A minibinder against a Sulfobacillus acyl-CoA thioesterase

The binder covered an exposed strand edge on an acyl-CoA thioesterase from Sulfobacillus, with a nonpolar patch and a short turn at one end and the start of a helix alongside. Every structure and binding effect reported here came from computation, not measurement.

Target sequence: MVFQGYDTVMFGDVDASGIGHFAHQVRFIERAEFLFMKHIHLNPRDWFLENYLFPRVKLEVEYLSPLHFADEMRMDVQVGHLGNTSYSLVVEVMNLSTQMTAMSCRVVIVVVDPATQRPVPLPSALRRALEPYLLSSENE

Starting binder, 81 residues: SRWRIVIDRDPDYPYDDRPYDPALADILARVRVEFSDGEVFEVTFPKDDEDRAPQRREIELILRLGPDEAAVRAEMERLQQ

Here is the predicted structure of the unmutated complex.
Amino acid sequence: MVFQGYDTVMFGDVDASGIGHFAHQVRFIERAEFLFMKHIHLNPRDWFLENYLFPRVKLEVEYLSPLHFADEMRMDVQVGHLGNTSYSLVVEVMNLSTQMTAMSCRVVIVVVDPATQRPVPLPSALRRALEPYLLSSENE
Amino acid sequence: SRWRIVIDRDPDYPYDDRPYDPALADILARVRVEFSDGEVFEVTFPKDDEDRAPQRREIELILRLGPDEAAVRAEMERLQQ
């Protein structure tokens, strides 16, 4: 499955000129992650997050076209891989106002026990929630 | 028109298919940028025993400057000096 979230480029997302091509596009990746986690019922304020750390250990961002103030976007989220102690999210941001792909991103997340600071197996609830969104090509 | 930023944080941090690599033990992060003209810049940030905030601020700046390819190129050139 693919999760689809929607957003609009706001004044806080662009520089002071408002006329540049500078949306802070990384924040949309963070927004897409939050919306996805909320959609799969893993709210960041839940007990689940209070018992684990979720460091992002690798980020790949490919920039293809700009997002400007007031552009509409669709954020497509899938799971890139499900490992023992890590998973990745693949986020593709479509500029709906221009009909162009704005960016593509892959982020690798490790689940860490805060007491030991060591990776631990994905909690079963997290694995089950992510599994439906796994890409068909697991070699990635 | 396409260009890319790759950030690999704590590259010696073991998980799943990335076992511990002692050759990478001193590196906090690697930032690699491939620009639309094919030019590649790579910067490594060393681990600091006491405070990693300056390195984190540099990485955050690079991310905030993308999608501005010219701004990211200027920052990568500055970091290589």

The binder's first strand paired with target residues 57 to 63. The following loop reached target V110, P119 and the G83 to S86 turn, while binder residues 63 to 68 faced target F22 to V26. All edits were to the binder. Each variant was built on and compared with the current lead, initially the starting design, and its edits were kept only if it became the lead.

I5M+L63M changed I5, which lay against target Y63, and L63, which touched target V26 and L59. With these edits introduced, the prediction was for steady binding. M5 kept the contact and the backbone hydrogen bond to target V61, while M63 reached only V26. Methionine was probably a passable nonpolar substitute at both sites.

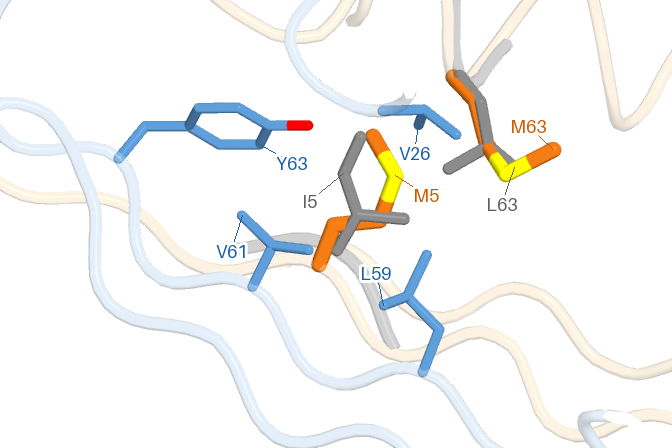
I5M+L63M near target V26, L59, V61 and Y63, with old side chains gray, new ones orange and target residues blue. Dashes in these pictures mark polar contacts in a single prediction; the discussion ignores those that don't recur across predictions.

S1V+P14T altered S1, which grazed target Y63 and L64, and P14, which grazed target P119. Following these edits, the target was predicted to be bound about as well as by the current lead. Both replacements stayed at the fringe, which likely explained the indifference.

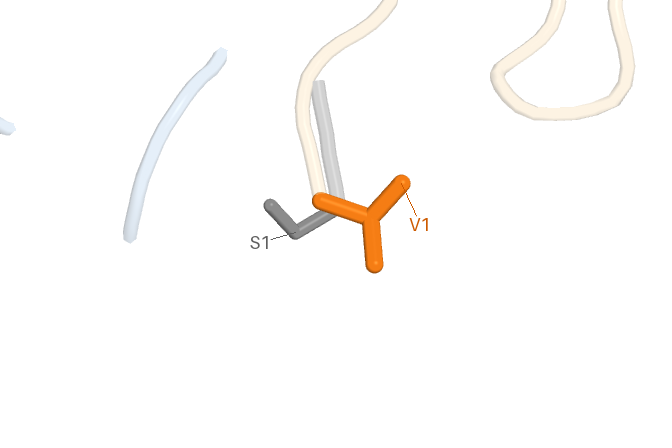
S1V, with no target residue close enough to draw.

I7V+D8E changed I7, whose backbone bonded to target L59, and D8, which brushed target V57 and K58. The pair was evaluated for its predicted effect on binding, and the call was favorable, making it the current lead. The edited positions kept the same contacts. Elsewhere, binder R4 met target E60 and binder R64 formed a salt bridge with target D15, while binder R9 lost its packing against target V57. Small adjustments in fit may have helped, but neither edit could be credited alone.

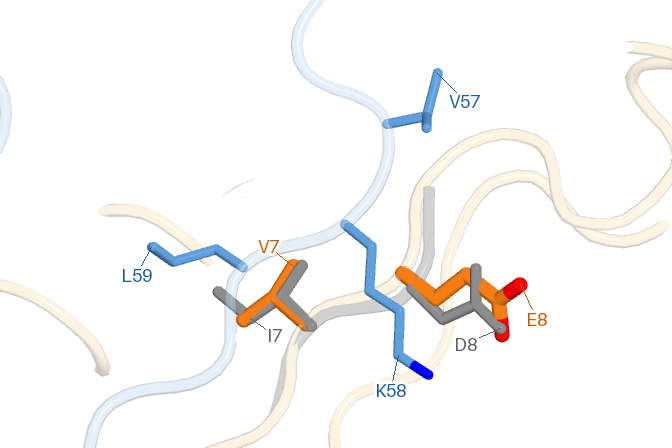
I7V+D8E with target V57, K58 and L59.

W3L+Y13L replaced W3, which rested on target Y63, and Y13, which touched target V112 and P119 and hydrogen-bonded to the Q117 backbone. In the model, the pair seemed to help binding, and it became the current lead, retaining I7V+D8E. L3 still met target Y63, L13 settled against target V110 and P119, and binder L63 gained a backbone hydrogen bond to target Y63. The smaller leucines may have fitted these nonpolar surfaces more closely, though their contributions were not separated.

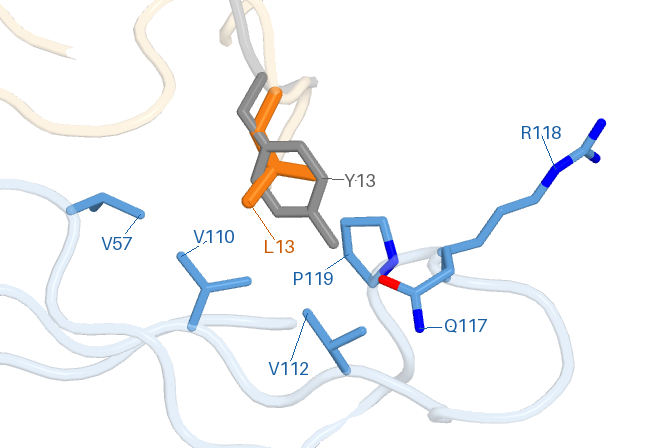
Y13L with target V110, V112, Q117 and P119.

L3E+D16H changed L3, against target Y63, and D16, which hydrogen-bonded to the backbone of target N84, T85 and S86 and to the T85 and S86 side chains. With these edits built in, the target was predicted to find the binder a far looser partner. The variant could not be placed reliably, so its contacts were unknown. A carboxylate suits a turn lined with amides and hydroxyls, and histidine probably could not stand in for it. The charge at binder position 3 may also have hurt.

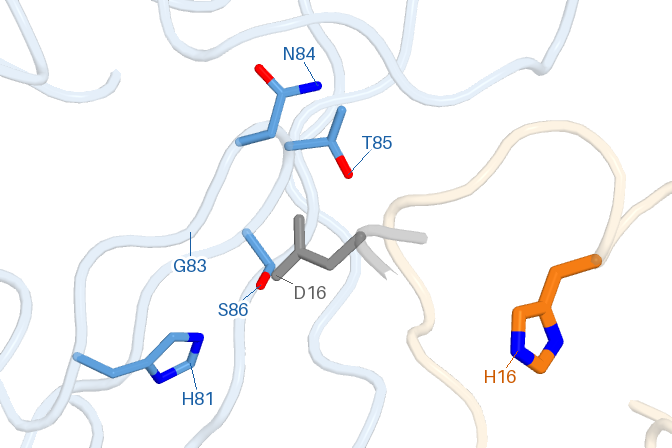
D16H, with the variant laid onto the earlier pose, near target G83, N84, T85 and S86.

R9E+D16T altered R9, backbone-bonded to target V57, and D16 in the target's turn. The modelled variant seemed to bind less strongly than the current lead. E9 kept the strand bond, but T16 only skimmed the turn and lost its hydrogen bonds. Threonine, shorter and uncharged, was the likelier cause.

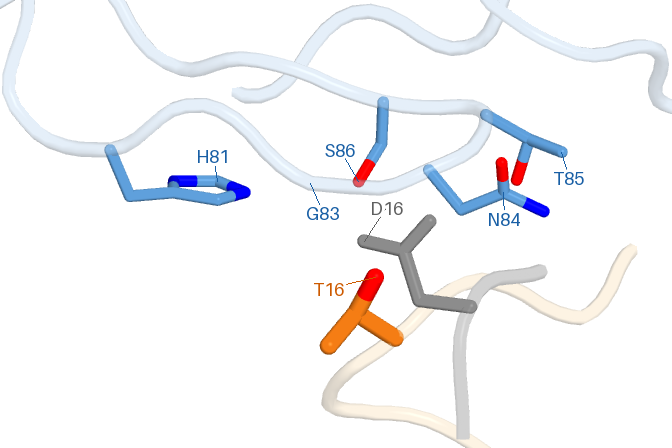
D16T with target G83, N84, T85 and S86.

V7A+G66L changed V7, paired with target L59, and G66, which lay just within reach of target Y63. Introducing them gave much looser predicted binding. A7 kept its backbone bond and L66 met target Y63, but the binder shifted, pulling L3 off that tyrosine and L13 off target V110 and P119. Leucine may have crowded a spot suited to glycine, although trimming V7 could have contributed.

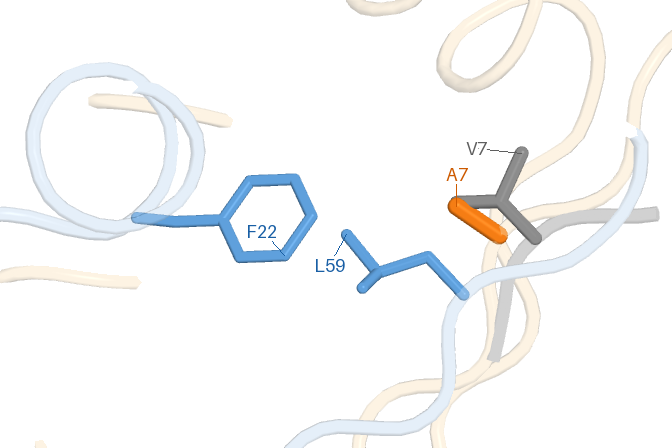
V7A with target F22 and L59.

V7I+P67G edited V7, again opposite target L59, and P67, which nestled against target F22, Q25 and Y63. After these edits, the target was predicted to be bound far worse than by the current lead. I7 added contact with L59, but G67 made only glancing contacts, and the binder moved, with L13 leaving the nonpolar patch. Since the starting design had accommodated I7, losing proline's rigid ring was the more plausible cause.

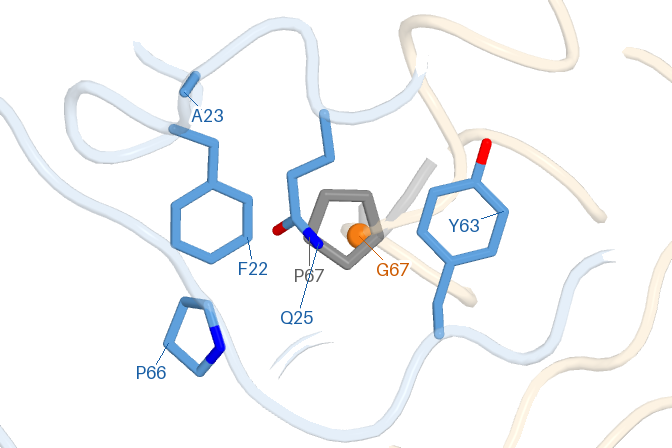
P67G with target F22, Q25 and Y63.

L3W+G66V changed two neighbors of target Y63, the closely fitted L3 and the marginal G66. Evaluated computationally for binding, the pair was called strongly unfavorable. W3 still touched the tyrosine and V66 grazed target D13 and L67, while binder L63 lost target V26, L59 and Y63. Earlier leads had carried W3, so suspicion again fell on a side chain at binder position 66.

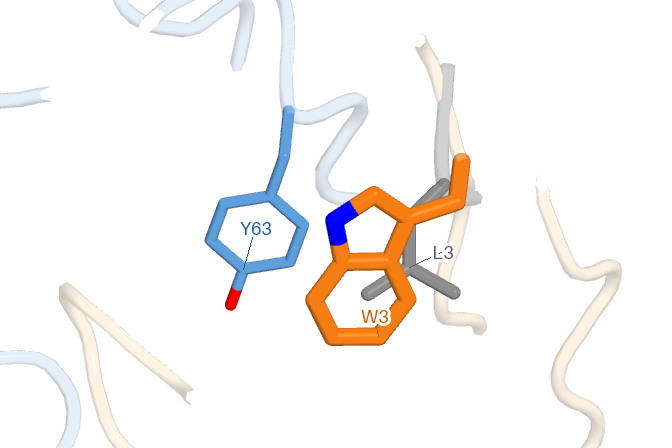
L3W with target Y63.

P14V+Y15N replaced the peripheral P14, near target P119, and Y15, which spanned target V57, S86, V108, V110 and P119. On a quick computed pass, it seemed to hurt binding. V14 remained marginal, N15 kept only V110, and binder D16 lost some bonding to target T85. A small polar amide probably could not cover the patch as the aromatic ring had.

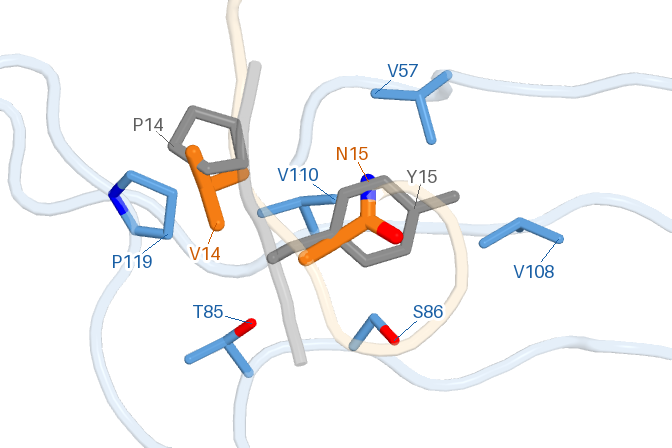
P14V+Y15N with target V57, S86, V108, V110 and P119.

L3V+V7Y changed L3, beside target Y63, and V7, opposite target L59. With these engineered in, the binder was predicted to be a looser partner. Both backbone bonds survived and Y7 leaned on L59, but V3 no longer packed against target Y63. Valine was perhaps too short, though the bulk of Y7 could also have mattered.

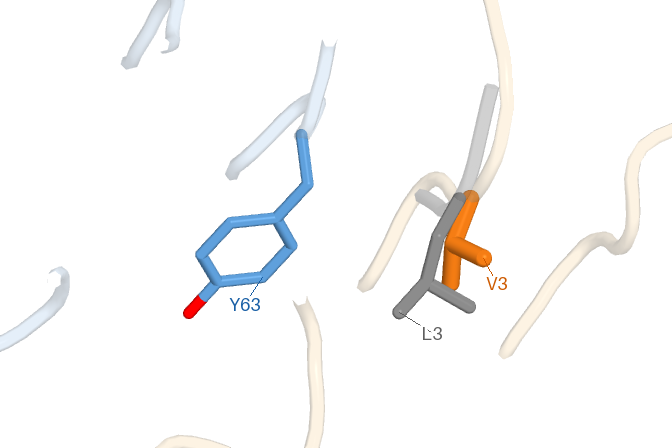
L3V with target Y63.

S1F+D68Y altered S1, at the edge of target Y63 and L64, and D68, which lay against target F22. This variant seemed, in the prediction, to bind far less strongly than the current lead. F1 reached target E62, Y68 found no lasting contact, and the binder shifted, taking its L63 off target L59 and its R64 off target H24. Either new ring might have disturbed the fit.

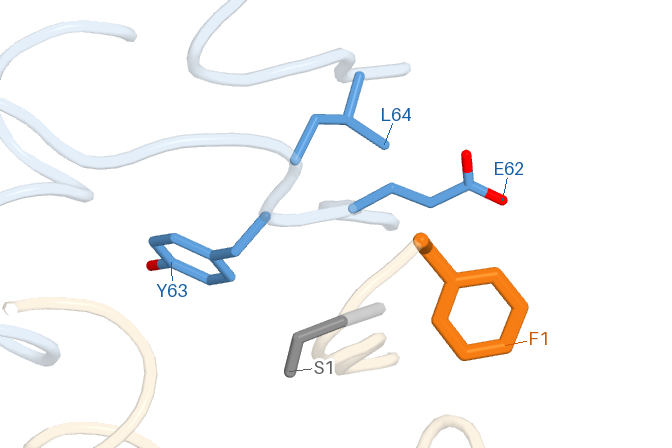
S1F, with the old binder laid onto the new pose, near target E62, Y63 and L64.

L63Y+D68K replaced L63, seated against target V26 and L59, and D68, beside target F22. When they were introduced, much looser binding was predicted. Y63 of the binder turned to target A23 and H24, hydrogen-bonding to the latter, and K68 held no contact. The binder slid, bringing its E58 near the like-charged target E30. Tyrosine may have been too large for leucine's site, with the charge reversal an added possibility.

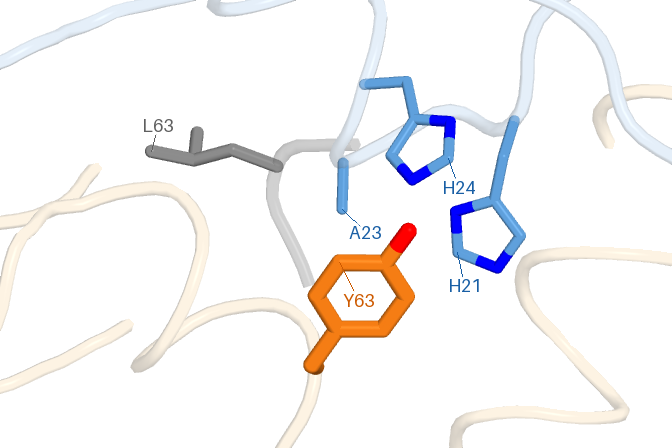
L63Y, with the old binder laid onto the new pose, near target H21, A23 and H24.

Y15H+R64Y changed Y15, on the patch around target V110, and R64, against target H24. Following these edits, predicted binding fell far below that of the current lead. Y64 touched target H24 and V26, but H15 had no stable contact and binder L13 also left the patch. As with asparagine, a smaller, more polar residue at binder position 15 probably failed to hold the loop down.

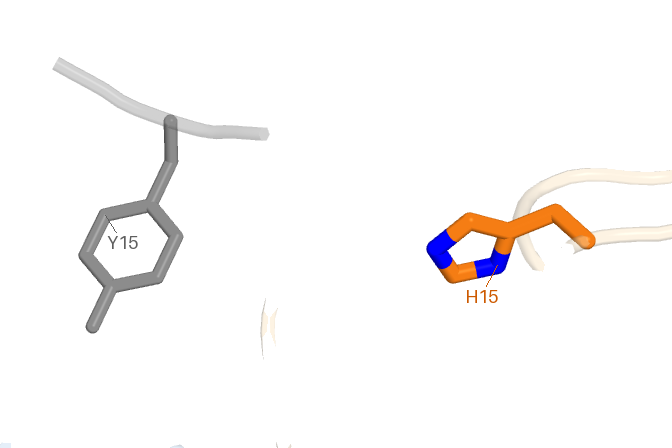
Y15H, with the old binder laid onto the new pose and no target residue close enough to draw.

L63D+D68A edited L63, against target V26 and L59, and D68, against target F22. The call on predicted binding was strongly unfavorable. D63 only brushed target H21 and A23, A68 made no consistent contact, and the binder shifted. A carboxylate likely suited that nonpolar site poorly. Every replacement of binder D68 had lost F22, although none was tested alone.

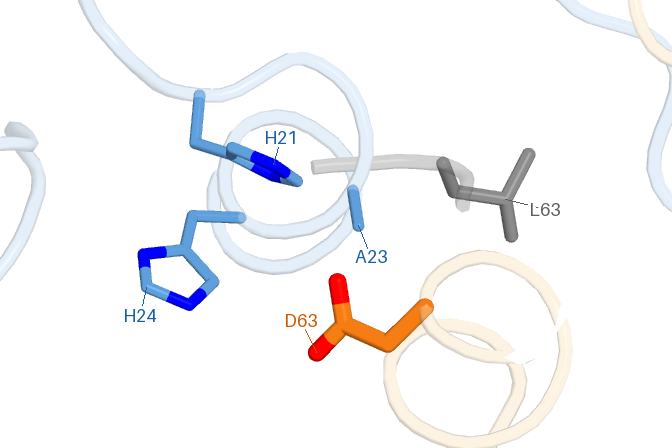
L63D, with the old binder laid onto the new pose, near target H21, A23 and H24.

L3W+L13P changed L3, on target Y63, and L13, on target V110 and P119. A pass through the model suggested that it hurt binding badly. W3 kept its contacts, while P13 traded target V110 for R118. Binder L63 lost its bond to target Y63, as in the other L3W variant. Proline may have reshaped the loop, but the contact changes were modest for so large a drop.

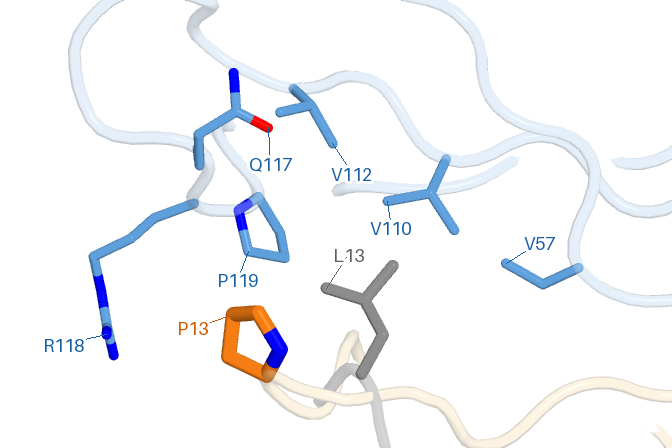
L13P with target V110, R118 and P119.

L3N+E8H altered L3, against target Y63, and E8, loosely near target V57 and K58. With these edits in place, the target was expected to find the binder a looser partner. H8 gained contact with K58, while N3 kept its backbone bond but lost the side-chain packing. This echoed L3V and suggested that the tyrosine needed a sufficiently long nonpolar neighbor.

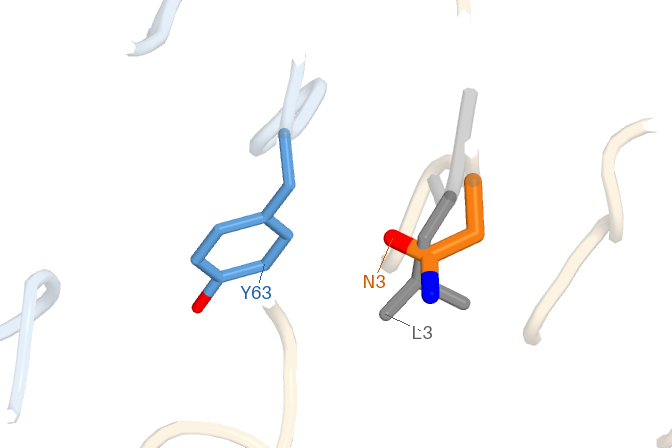
L3N with target Y63.

I5L+D16T changed I5, on target Y63, and D16, bonded into the target's G83 to S86 turn. It seemed from the prediction that this variant bound far less strongly than the current lead. L5 kept its contacts, but T16 had no persistent partner, and the binder shifted, with L13 leaving target V110 and P119. Losing the aspartate probably freed the loop. Because the other D16T variant fell less, I5L may have added to the damage.

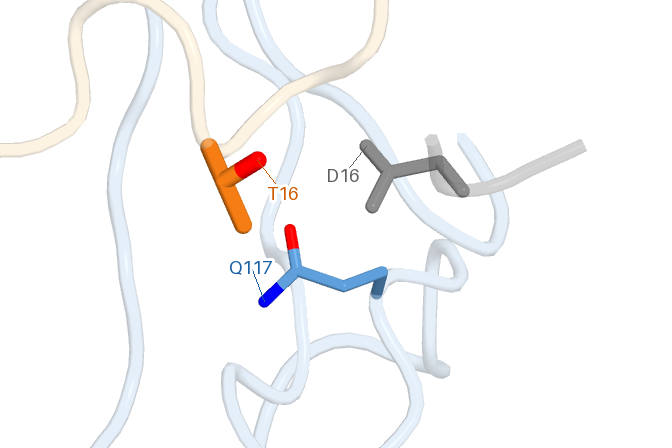
D16T, with the old binder laid onto the new pose, near target Q117.

The best design overall was W3L+I7V+D8E+Y13L, predicted to bind better than the start, with a confidently modelled interface.

Final sequence: SRLRIVVERDPDLPYDDRPYDPALADILARVRVEFSDGEVFEVTFPKDDEDRAPQRREIELILRLGPDEAAVRAEMERLQQ

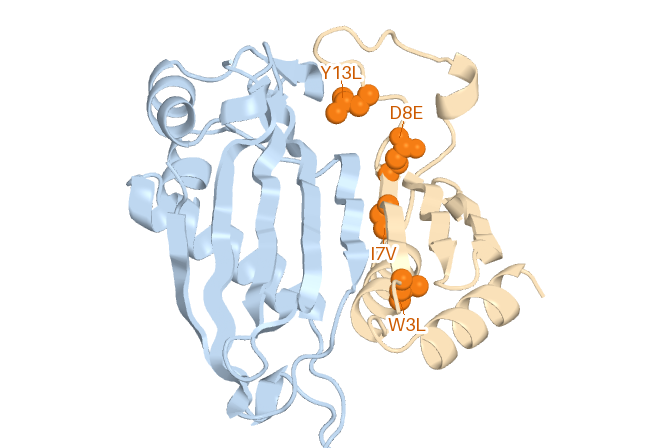
The final complex, with the target pale blue, the binder pale orange and side chains that differ from the start as orange spheres.

The predictions favored a binder strand pairing through positions 3, 5, 7 and 9 with target Y63, V61, L59 and V57. Nonpolar side chains at 3 and 5 covered target Y63, with leucine preferred at 3, while binder R2 and R4 formed salt bridges with target E62 and E60. In the binder's loop, they favored leucine at 13 and tyrosine at 15 over the nonpolar patch, and aspartate at 16 in the target's turn. Near the target's helix, they favored a medium nonpolar residue at binder position 63, followed by G66, P67 and D68.

Since all edits came in pairs, these preferences remained inferences. The predictions argued against replacing binder D16, short or polar residues at 3, proline at 13, smaller polar residues at 15, tyrosine or aspartate at 63, and bulk at 66. New contacts did not make up for pulling the binder off these anchoring sites.